Substitutions in a minibinder against a DUF1934 protein

The target is a DUF1934 domain-containing protein from Mycoplasmatota.

Target sequence, possibly a single domain: MKIKFLSVSLQNEEEKKIEFTSELERSYENGFDVLFFKEPTKGIPNQIEIKEGRINIFAGPTTLMMKSNQWSENPFELDLEGKITSITLYTFLKYLDYDNEKQIYKFGYDLSYSPNNKDLIGQFNVTLEIE

Starting binder: DEIIKLFLQYLVGIQFGGPLTEEEFEELIEEFKEKIKKIKEENGDEDADEIEKILVRALRRLYKSYYNFTEEDFLEAIKERQ

Folding the sequences together gives this model.
């Protein structure tokens, strides 16, 4: 089983595209469609968990949790010269579409410094094709 | 403030921007330094050199964390979130 990952993001008015194909391990846990795969260049583990109105993304040491049509808090810890500093970033899941016949997910989310769209860090549009 | 916002932009780009080769990462670091240099010139802030070094080291540690992050660490992080 394979997954084709495509992410198109807009950060600082610059567009970035990430695209790869990897081996997929798929399961269903607690109502989530659980998609585990490794980024092929470095073998970094990734897990994307999807259910109606919710997506959790685990990419190496990074975790993002998001909910449809609302801002969600995502705390991050930073080690600045031995001092652990916490910052909170905010996600907003704008859409989540699933084509069951083609096995394609499409979703888009915003990432922000605040729980509103006035301090956007980036906008992300992701396509997952399961083969 | 302006420097911190810039740092968060680069942090997010490294953390959520997908895989980077070592060469691509070093290009991002040089770009970050050039932007800090512009902010420093506009504001005349001599402390910007020390802040730059601290923030560059933090970005390097973030990038290196992907090399040291095991599948066992990953599974533990998932359990903590659920």
């Amino acid at each position: 089983m394979k997954i084709k990952f495509l992410s198109v993001s807009l950060q600082n008015e610059e567009e970035k595209k990430i695209e790869f194909t990897s081996e997929l391990e798929r399961s269903y846990e607690n109502g989530f469609d659980v998609l585990f795969f490794k980024e092929p260049t470095k073998g970094i583990p990734n897990q994307i968990e999807i259910k109606e109105g919710r997506i959790n993304i685990f990419a190496g040491p990074t975790t993002l949790m998001m909910k449809s049509n609302q801002w969600s808090e995502n705390p991050f810890e930073l080690d600045l010269e031995g001092k652990i500093t916490s910052i909170t970033l905010y996600t907003f899941l704008k859409y989540l579409d699933y084509d069951n016949e083609k096995q394609i997910y499409k979703f888009g989310y915003d990432l922000s410094y605040s729980p509103n769209n006035k301090d956007l860090i980036g906008q992300f549009n992701v396509t997952l094709e399961i083969e | 403030d302006e420097i911190i916002k810039l740092f968060l932009q680069y942090l997010v780009g490294i953390q959520f921007g997908g895989p980077l080769t070592e060469e691509e990462f070093e290009e991002l670091i040089e770009e970050f330094k050039e932007k800090i240099k512009k902010i420093k010139e506009e504001n005349g802030d001599e402390d910007a050199d020390e802040i730059e070094k601290i923030l560059v080291r933090a970005l390097r540690r973030l990038y290196k964390s992907y090399y040291n992050f095991t599948e066992e660490d990953f599974l533990e992080a998932i359990k903590e979130r659920q």

Nothing here is measured: every structure and every effect on binding is a computed prediction.

1. In the binder, Phe16 of helix 1 rests on target Thr62, Leu64, Phe76 and Leu111, while Tyr67 of helix 3 packs against and hydrogen-bonds to target Lys42. In which direction does Phe16Tyr + Tyr67Phe shift affinity? Prediction: neither; affinity is likely about unchanged, and the starting design remains the incumbent, the best so far. Tyr16 exchanges target Phe76 for Leu89, and Phe67 still lies against Lys42. Keeping both rings probably preserves enough packing to make the lost hydrogen bond unimportant.

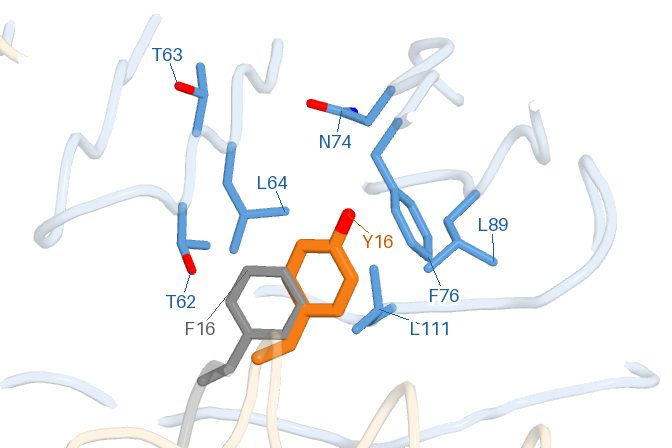
Phe16Tyr beside target Thr62, Leu64, Phe76, Leu89 and Leu111, with the old side chain gray, the new one orange and target residues blue. Throughout, dashed lines are the polar contacts of just the one model drawn; the description keeps to bonds found in a majority of the models.

2. Binder loop residue Leu20 grazes target Lys16 and Lys42. Tyr66, in helix 3, packs on target Ile44 and Pro61 and hydrogen-bonds to Thr62. Characterise the effect of Leu20Asp + Tyr66Met. Prediction: neutral; binding is roughly unaltered and the incumbent stays. Asp20 touches target Thr41 but approaches the like-charged Glu39, and Met66 retains only Pro61. The tyrosine hydroxyl appears dispensable.

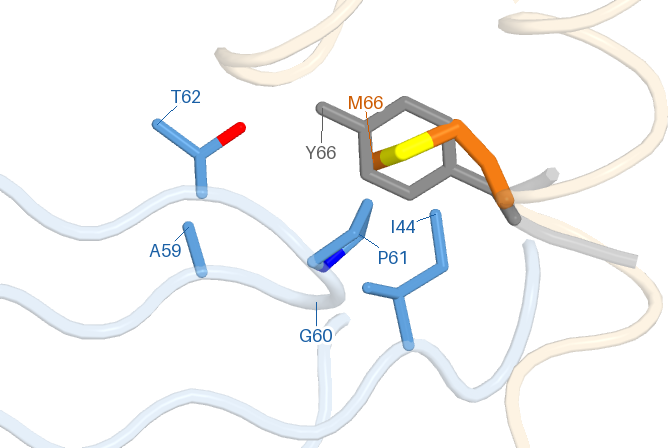
Tyr66Met near target Ile44, Pro61 and Thr62.

3. In binder helix 1, Phe7 brushes target Leu78 and Leu11 packs on it. Phe74, in helix 4, covers a patch including target Phe36, Pro45, Gln47 and Phe58. Is binding up, down or flat after Phe7Met + Leu11Phe + Phe74Val? Prediction: down, and the mutant is dropped. Its position on the target is too uncertain for contacts to be read, so no substitution can be singled out.

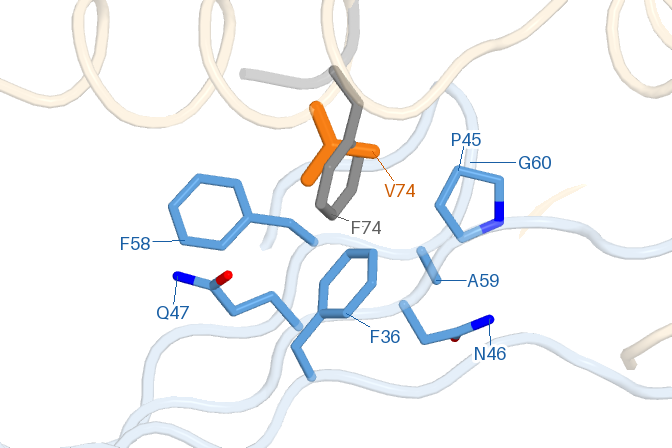
Phe74Val with target Phe36, Pro45, Gln47 and Phe58.

4. Binder Arg57, in helix 3, forms a salt bridge with target Glu81, and Ile78, in helix 4, packs on target Gln47 and Phe58. Is Arg57Glu + Ile78Val at least as good as the incumbent? Prediction: yes, it roughly matches the incumbent, which is retained. Glu57 has no lasting contact and Val78 keeps only Phe58. Binder Arg61 now pairs with target Asp79, perhaps making up for the lost bridge.

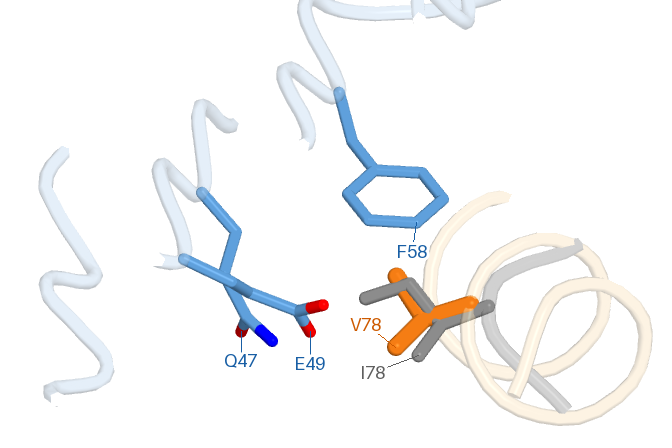
Ile78Val near target Gln47, Glu49 and Phe58.

5. Binder Leu8, in helix 1, lies against target Tyr113; Phe16 sits on target Thr62, Leu64, Phe76 and Leu111; and Ile78 meets target Gln47 and Phe58. Does Leu8Val + Phe16Leu + Ile78Lys raise, lower or preserve binding? Prediction: it raises binding, and all three substitutions enter the new incumbent. Val8 adds target Leu89, Leu16 settles against Leu64 and Phe124, and Lys78 forms a salt bridge with Glu29. Smaller hydrophobic side chains may seat helix 1 better while the lysine exploits an acidic neighbour, but their shares cannot be separated.

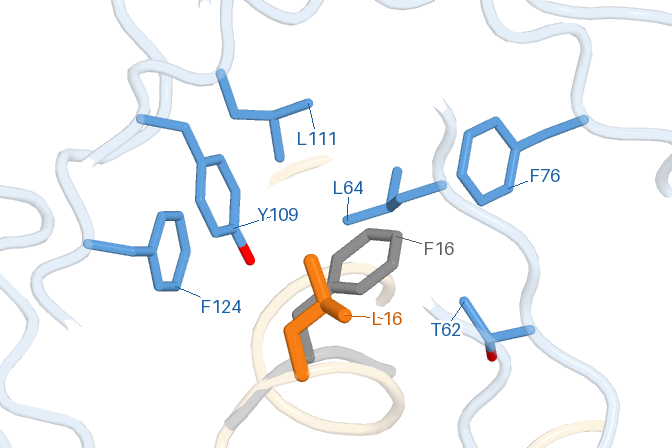
Phe16Leu among target Thr62, Leu64, Phe76, Leu111 and Phe124.

6. Binder Gln9, in helix 1, has a backbone hydrogen bond with target Gln11; Arg57 pairs with target Glu81; and Arg81, in helix 4, leans on target Phe58. Can Gln9Arg + Arg57Lys + Arg81Asn out-bind the incumbent? Prediction: no, it falls short and is set aside. Arg9 and Asn81 only skim the target, and Lys57 holds no steady contact. Since mutant 4 tolerates losing the Glu81 bridge, positions 9 and 81 are the likelier causes.

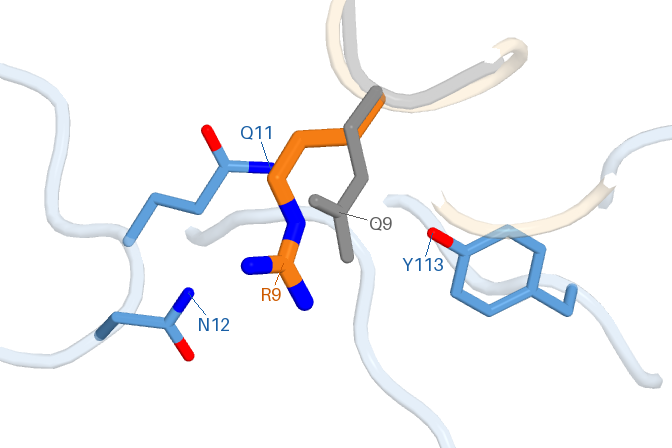
Gln9Arg beside target Gln11, Asn12 and Tyr113.

7. In binder helix 3, Leu55 and Ala58 lightly touch target Leu80, with Ala58 also near Asp79. Loop residue Phe69 covers target Pro45, Gly60 and Pro61. Which way does Leu55Tyr + Ala58Pro + Phe69Met move affinity? Prediction: downward; affinity likely drops, so the incumbent stands. Tyr55 and Pro58 make no stable contact, Met69 loses Pro45, and binder Lys78 parts from target Glu29. Proline cannot donate a backbone hydrogen bond and may distort the helix, though the lost ring could also matter.

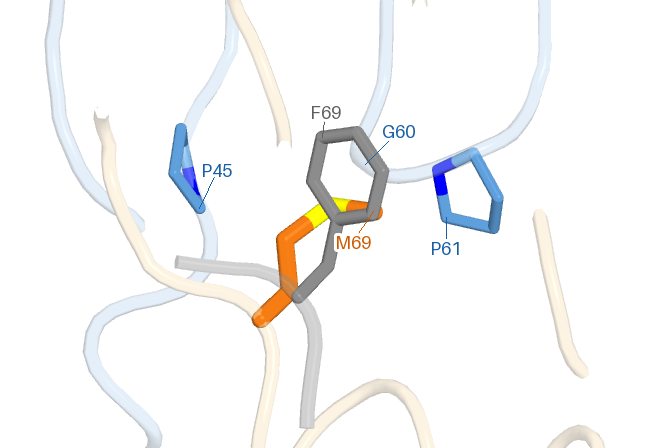
Phe69Met against target Pro45, Gly60 and Pro61.

8. Binder Val12, in helix 1, packs on target Leu111 and Ile121, and Phe74 on target Phe36, Pro45, Gln47 and Phe58. How does Val12Ile + Phe74Trp affect binding? Prediction: unfavourably; binding suffers and neither substitution is kept. Ile12 adds target Leu89 and Trp74 adds Gly60, but binder Leu11 leaves target Leu78, and the hydrogen bonds to target Gln11 and Asp79 disappear. The extra bulk may displace the binder, costing more elsewhere than it gains locally.

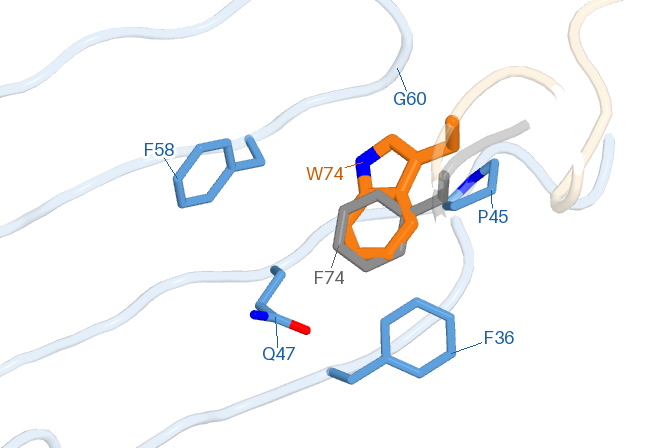
Phe74Trp over target Phe36, Pro45, Gln47, Phe58 and Gly60.

9. Binder Lys5, in helix 1, pairs with target Asp119 and meets Tyr113 through packing and a backbone hydrogen bond. Glu71, in helix 4, packs on target Phe36 and Lys38 and forms a salt bridge with the latter. Up, down or flat: binding after Lys5Glu + Glu71Asp? Prediction: far down; the incumbent stays. Glu5 keeps Tyr113 but loses Asp119, while Asp71 keeps its bridge but loses its packing. Binder Lys78 also loses target Glu29. Charge reversal at 5 and shorter reach at 71 are both plausible causes.

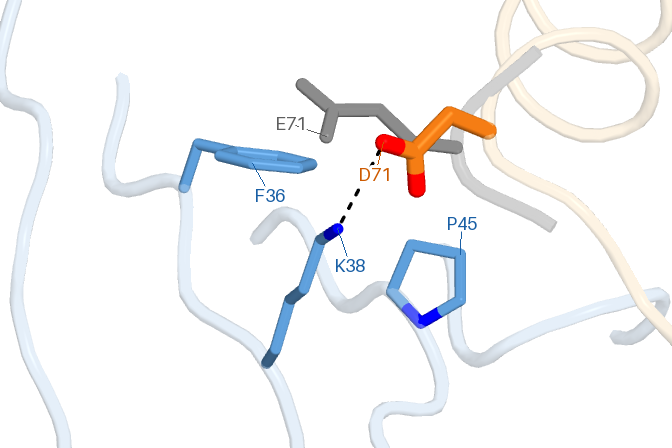
Glu71Asp near target Phe36, Lys38 and Pro45.

10. Binder Lys5 engages target Tyr113 and Asp119, Ile54 of helix 3 rests on target Glu81, and Glu71 engages target Phe36 and Lys38. Does Lys5Tyr + Ile54Asn + Glu71Ser at least equal the incumbent? Prediction: no, it falls far short and is discarded. Tyr5 keeps Tyr113 without the Asp119 bridge, Asn54 still touches Glu81, and Ser71 scarcely reaches the target. A short residue at 71 again accompanies a large loss, suggesting that length matters, although position 5 changes both times too.

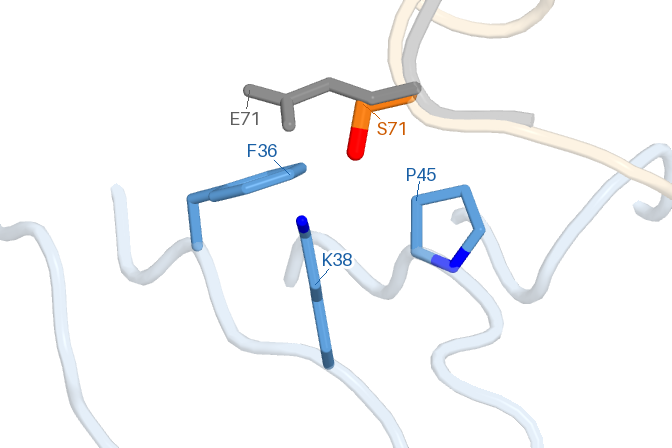
Glu71Ser near target Phe36, Lys38 and Pro45.

11. Binder Arg57 pairs with target Glu81, Arg61 of helix 3 hydrogen-bonds to the backbone of target Asp79, and Glu71 meets target Phe36 and Lys38. Indicate whether Arg57Met + Arg61Leu + Glu71Leu raises, lowers or preserves binding. Prediction: it roughly preserves binding, leaving the incumbent in place. Met57 has no persistent partner, Leu61 packs on Asp79, and Leu71 packs on Phe36 without a salt bridge. Set beside Asp71 and Ser71, this suggests that reaching Phe36 matters more than carrying a charge.

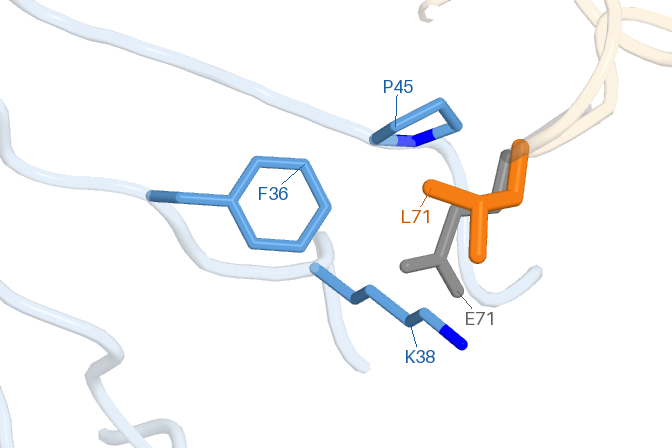
Glu71Leu beside target Phe36, Lys38 and Pro45.

12. Binder Val8 packs on target Leu89 and Tyr113, and loop residue Pro19 on target Glu39. Can Val8Thr + Pro19Thr out-bind the incumbent? Prediction: no, it about ties and is not adopted. Thr8 keeps both neighbours, probably because threonine resembles valine in shape. Thr19 touches target Thr41 and hydrogen-bonds to Glu39, a bond that may merely replace one to water.

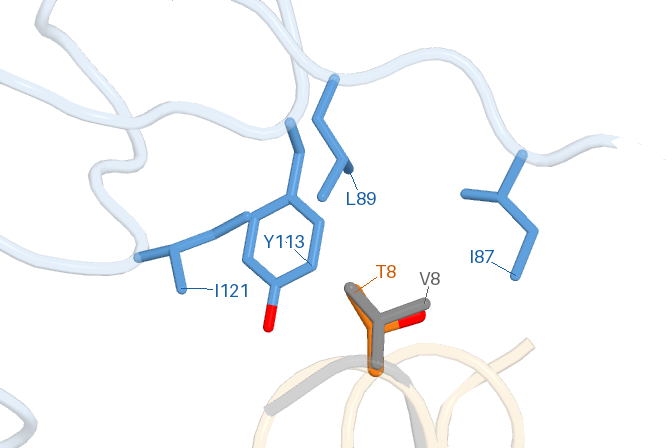
Val8Thr among target Ile87, Leu89, Tyr113 and Ile121.

13. Binder Ile4, early in helix 1, has no steady target contact, while Tyr66 packs on target Ile44 and Pro61. In which direction does Ile4Phe + Tyr66Ile shift affinity? Prediction: upward; affinity likely rises, and this mutant becomes the incumbent. Phe4 reaches target Ile87, while Ile66 keeps only Pro61. The longer reach of the ring plausibly extends the hydrophobic interface, though neither substitution is tested alone.

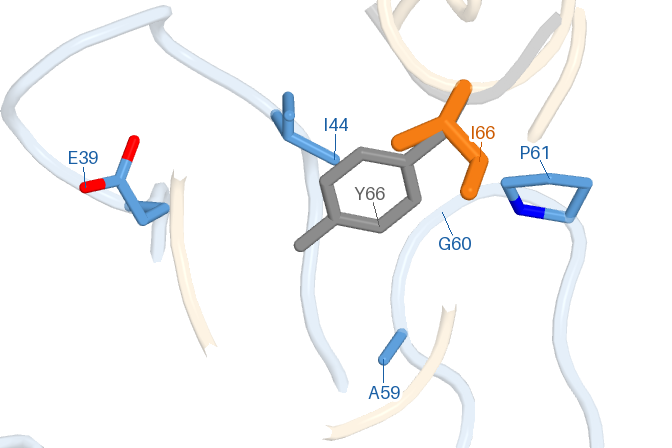
Tyr66Ile near target Ile44, Gly60 and Pro61.

14. Binder Phe4 packs on target Ile87, Pro19 rests on target Glu39, and Ala58 skims target Leu78, Asp79 and Leu80. Characterise the effect of Phe4Leu + Pro19Phe + Ala58Lys. Prediction: strongly unfavourable; binding suffers greatly and the incumbent holds. Phe19 adds target Ile18 and Phe20, and Lys58 packs on Asp79 and Leu80 and hydrogen-bonds to the Asp79 backbone. However, Leu4 loses Ile87, binder Gln9 loses its bond to target Gln11, and binder Lys78 leaves target Glu29. The larger residues may pull the binder away from more useful contacts.

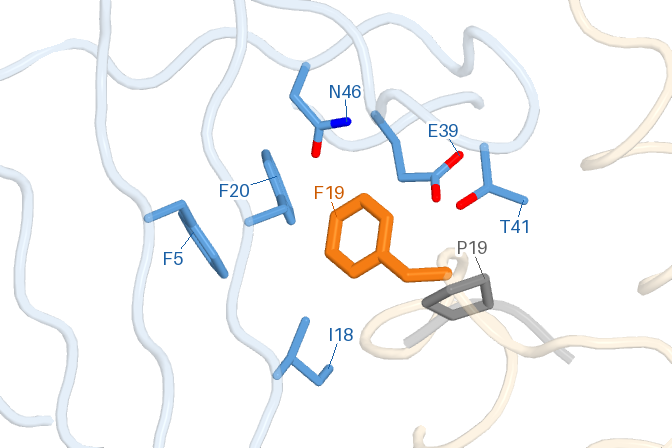
Pro19Phe among target Ile18, Phe20 and Glu39.

15. Binder Gly13, in helix 1, just reaches target Gln11, and Glu80, in helix 4, has no regular partner on the target. Is binding up, down or flat after Gly13Glu + Glu80Lys? Prediction: up, and both substitutions are carried forward. Glu13 packs against target Lys16 and forms a salt bridge with it, while Lys80 stays out of contact. The new charge pair is the likeliest explanation, and replacing glycine may also steady the helix, but an indirect effect of Lys80 remains possible.

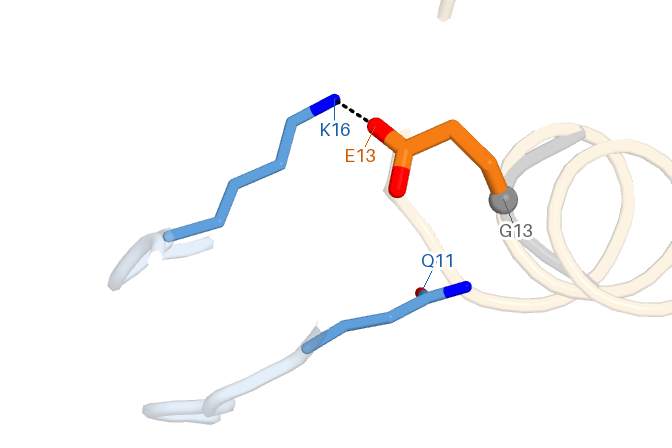
Gly13Glu beside target Gln11 and Lys16.

16. Binder loop residue Gly18 grazes target Ile18, Glu50 of helix 3 has no stable contact, and Phe74 covers target Phe36, Pro45, Gln47 and Phe58. Is Gly18Pro + Glu50Arg + Phe74Ala at least as good as the incumbent? Prediction: yes, it surpasses the incumbent and replaces it. Pro18 packs on target Lys16 and Ile18, Arg50 remains unengaged, and Ala74 retains only Pro45. Binder Arg81 gains a salt bridge with target Glu49, while Arg57 loses its bridge to Glu81. Proline may stiffen the loop in a useful shape. The ring at 74 is dispensable here, but whether its removal helps is unresolved.

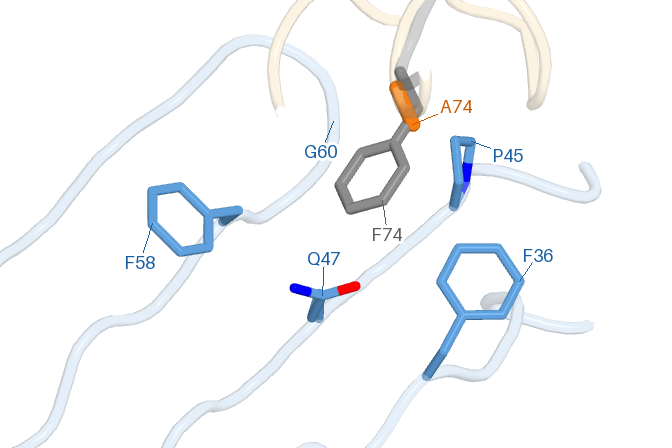
Phe74Ala by target Phe36, Pro45, Gln47 and Phe58.

17. Binder Gln15, in helix 1, packs on target Thr62 and Phe76 and hydrogen-bonds to Thr62, while Ile54 touches target Glu81. Does Gln15Ile + Ile54Ala raise, lower or preserve binding? Prediction: it approximately preserves binding, and the incumbent is unchanged. Ile15 keeps both neighbours without the hydrogen bond, and Ala54 still meets Glu81. Packing seems sufficient at 15, and size seems to matter little at 54.

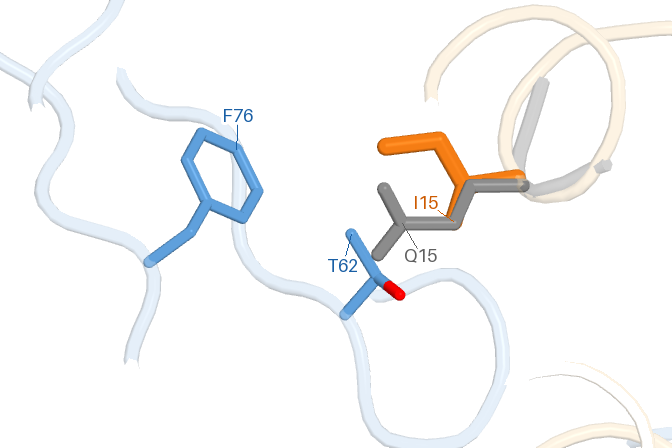
Gln15Ile against target Thr62 and Phe76.

18. Binder Gln15 meets target Thr62 and Phe76, while Arg61 and Lys78 form salt bridges with target Asp79 and Glu29, respectively. Can Gln15Ile + Arg61His + Lys78Leu out-bind the incumbent? Prediction: no, it falls short and is dropped. Ile15 packs as in mutant 17, His61 loses steady contact, and Leu78 trades the bridge for packing on target Gln47. Suspicion therefore falls on the lost charges, particularly Lys78, since mutant 11 tolerates an uncharged residue at 61.

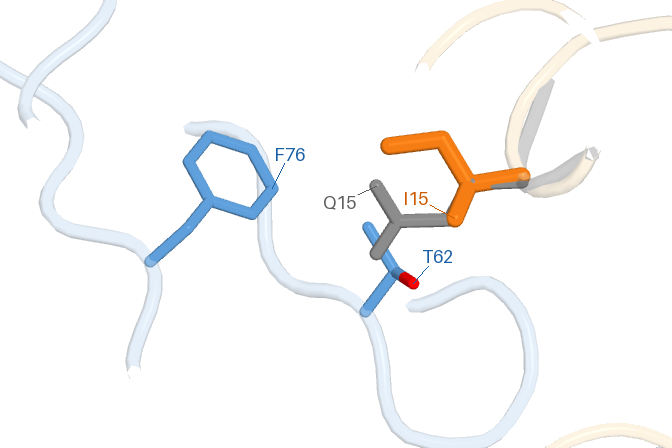
Gln15Ile with target Thr62 and Phe76.

19. Binder Lys5 packs on target Tyr113, has a backbone hydrogen bond with it and pairs with Asp119, while Ile54 rests on target Glu81. Which way does Lys5Ile + Ile54Tyr move affinity? Prediction: neither; affinity is likely about the same, and the incumbent stays. Ile5 keeps only the backbone bond and Tyr54 packs on Glu81. Binder Arg57 regains target Glu81 as Arg81 loses target Glu49. The Asp119 bridge thus looks dispensable, which points further towards position 71 in mutants 9 and 10.

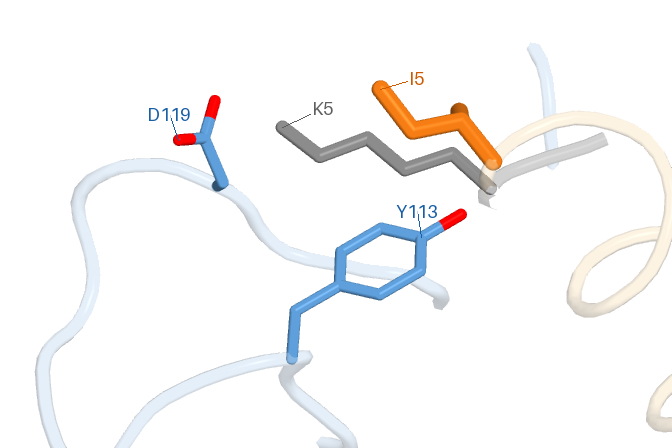
Lys5Ile near target Tyr113 and Asp119.

The best design overall is mutant 16, with a confidently modelled interface and far better predicted binding than the start. It carries Ile4Phe + Leu8Val + Gly13Glu + Phe16Leu + Gly18Pro + Glu50Arg + Tyr66Ile + Phe74Ala + Ile78Lys + Glu80Lys.

Final binder: DEIFKLFVQYLVEIQLGPPLTEEEFEELIEEFKEKIKKIKEENGDEDADRIEKILVRALRRLYKSIYNFTEEDALEAKKKRQ

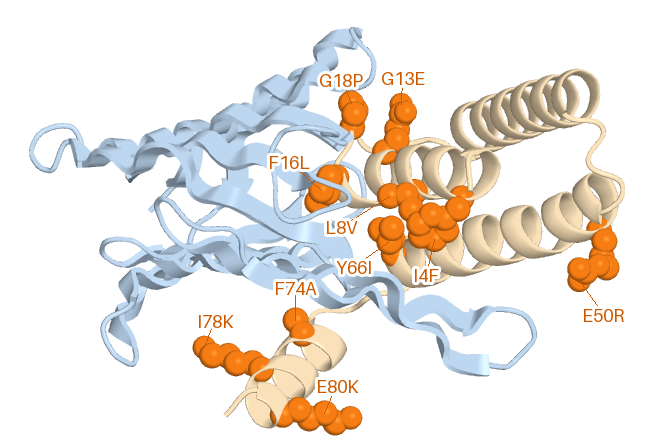
The final complex, with the target pale blue, the binder pale orange and side chains that differ from the start shown as orange spheres.

For this target, the predictions favour a hydrophobic face on binder helix 1: aromatic rings at 4 and 7 against target Ile87, leucine at 11 against Leu78, compact side chains at 8 and 12 against Leu89, Leu111 and Ile121, and leucine at 16 against Leu64 and Phe124. In the binder's loops, they favour proline at 18 against target Lys16 and Ile18, and keeping Phe69 over target Pro45 and Pro61.

The favoured charges are an acid at binder 13 for target Lys16 and a lysine at binder 78 for target Glu29. Binder 71 appears to need enough length to reach target Phe36, and Gln9 and Arg81 seem worth keeping. The salt bridges from binder 5 and 57 and the hydrogen bond from 15 look optional, 54 accepts small or large residues, and alanine suffices at 74.

The predictions argue against short residues at binder 71, proline within helix 3, and added bulk at 12, 19, 58 or 74, where new contacts come with losses elsewhere. Because every mutant combines substitutions, each preference for a single position remains an inference.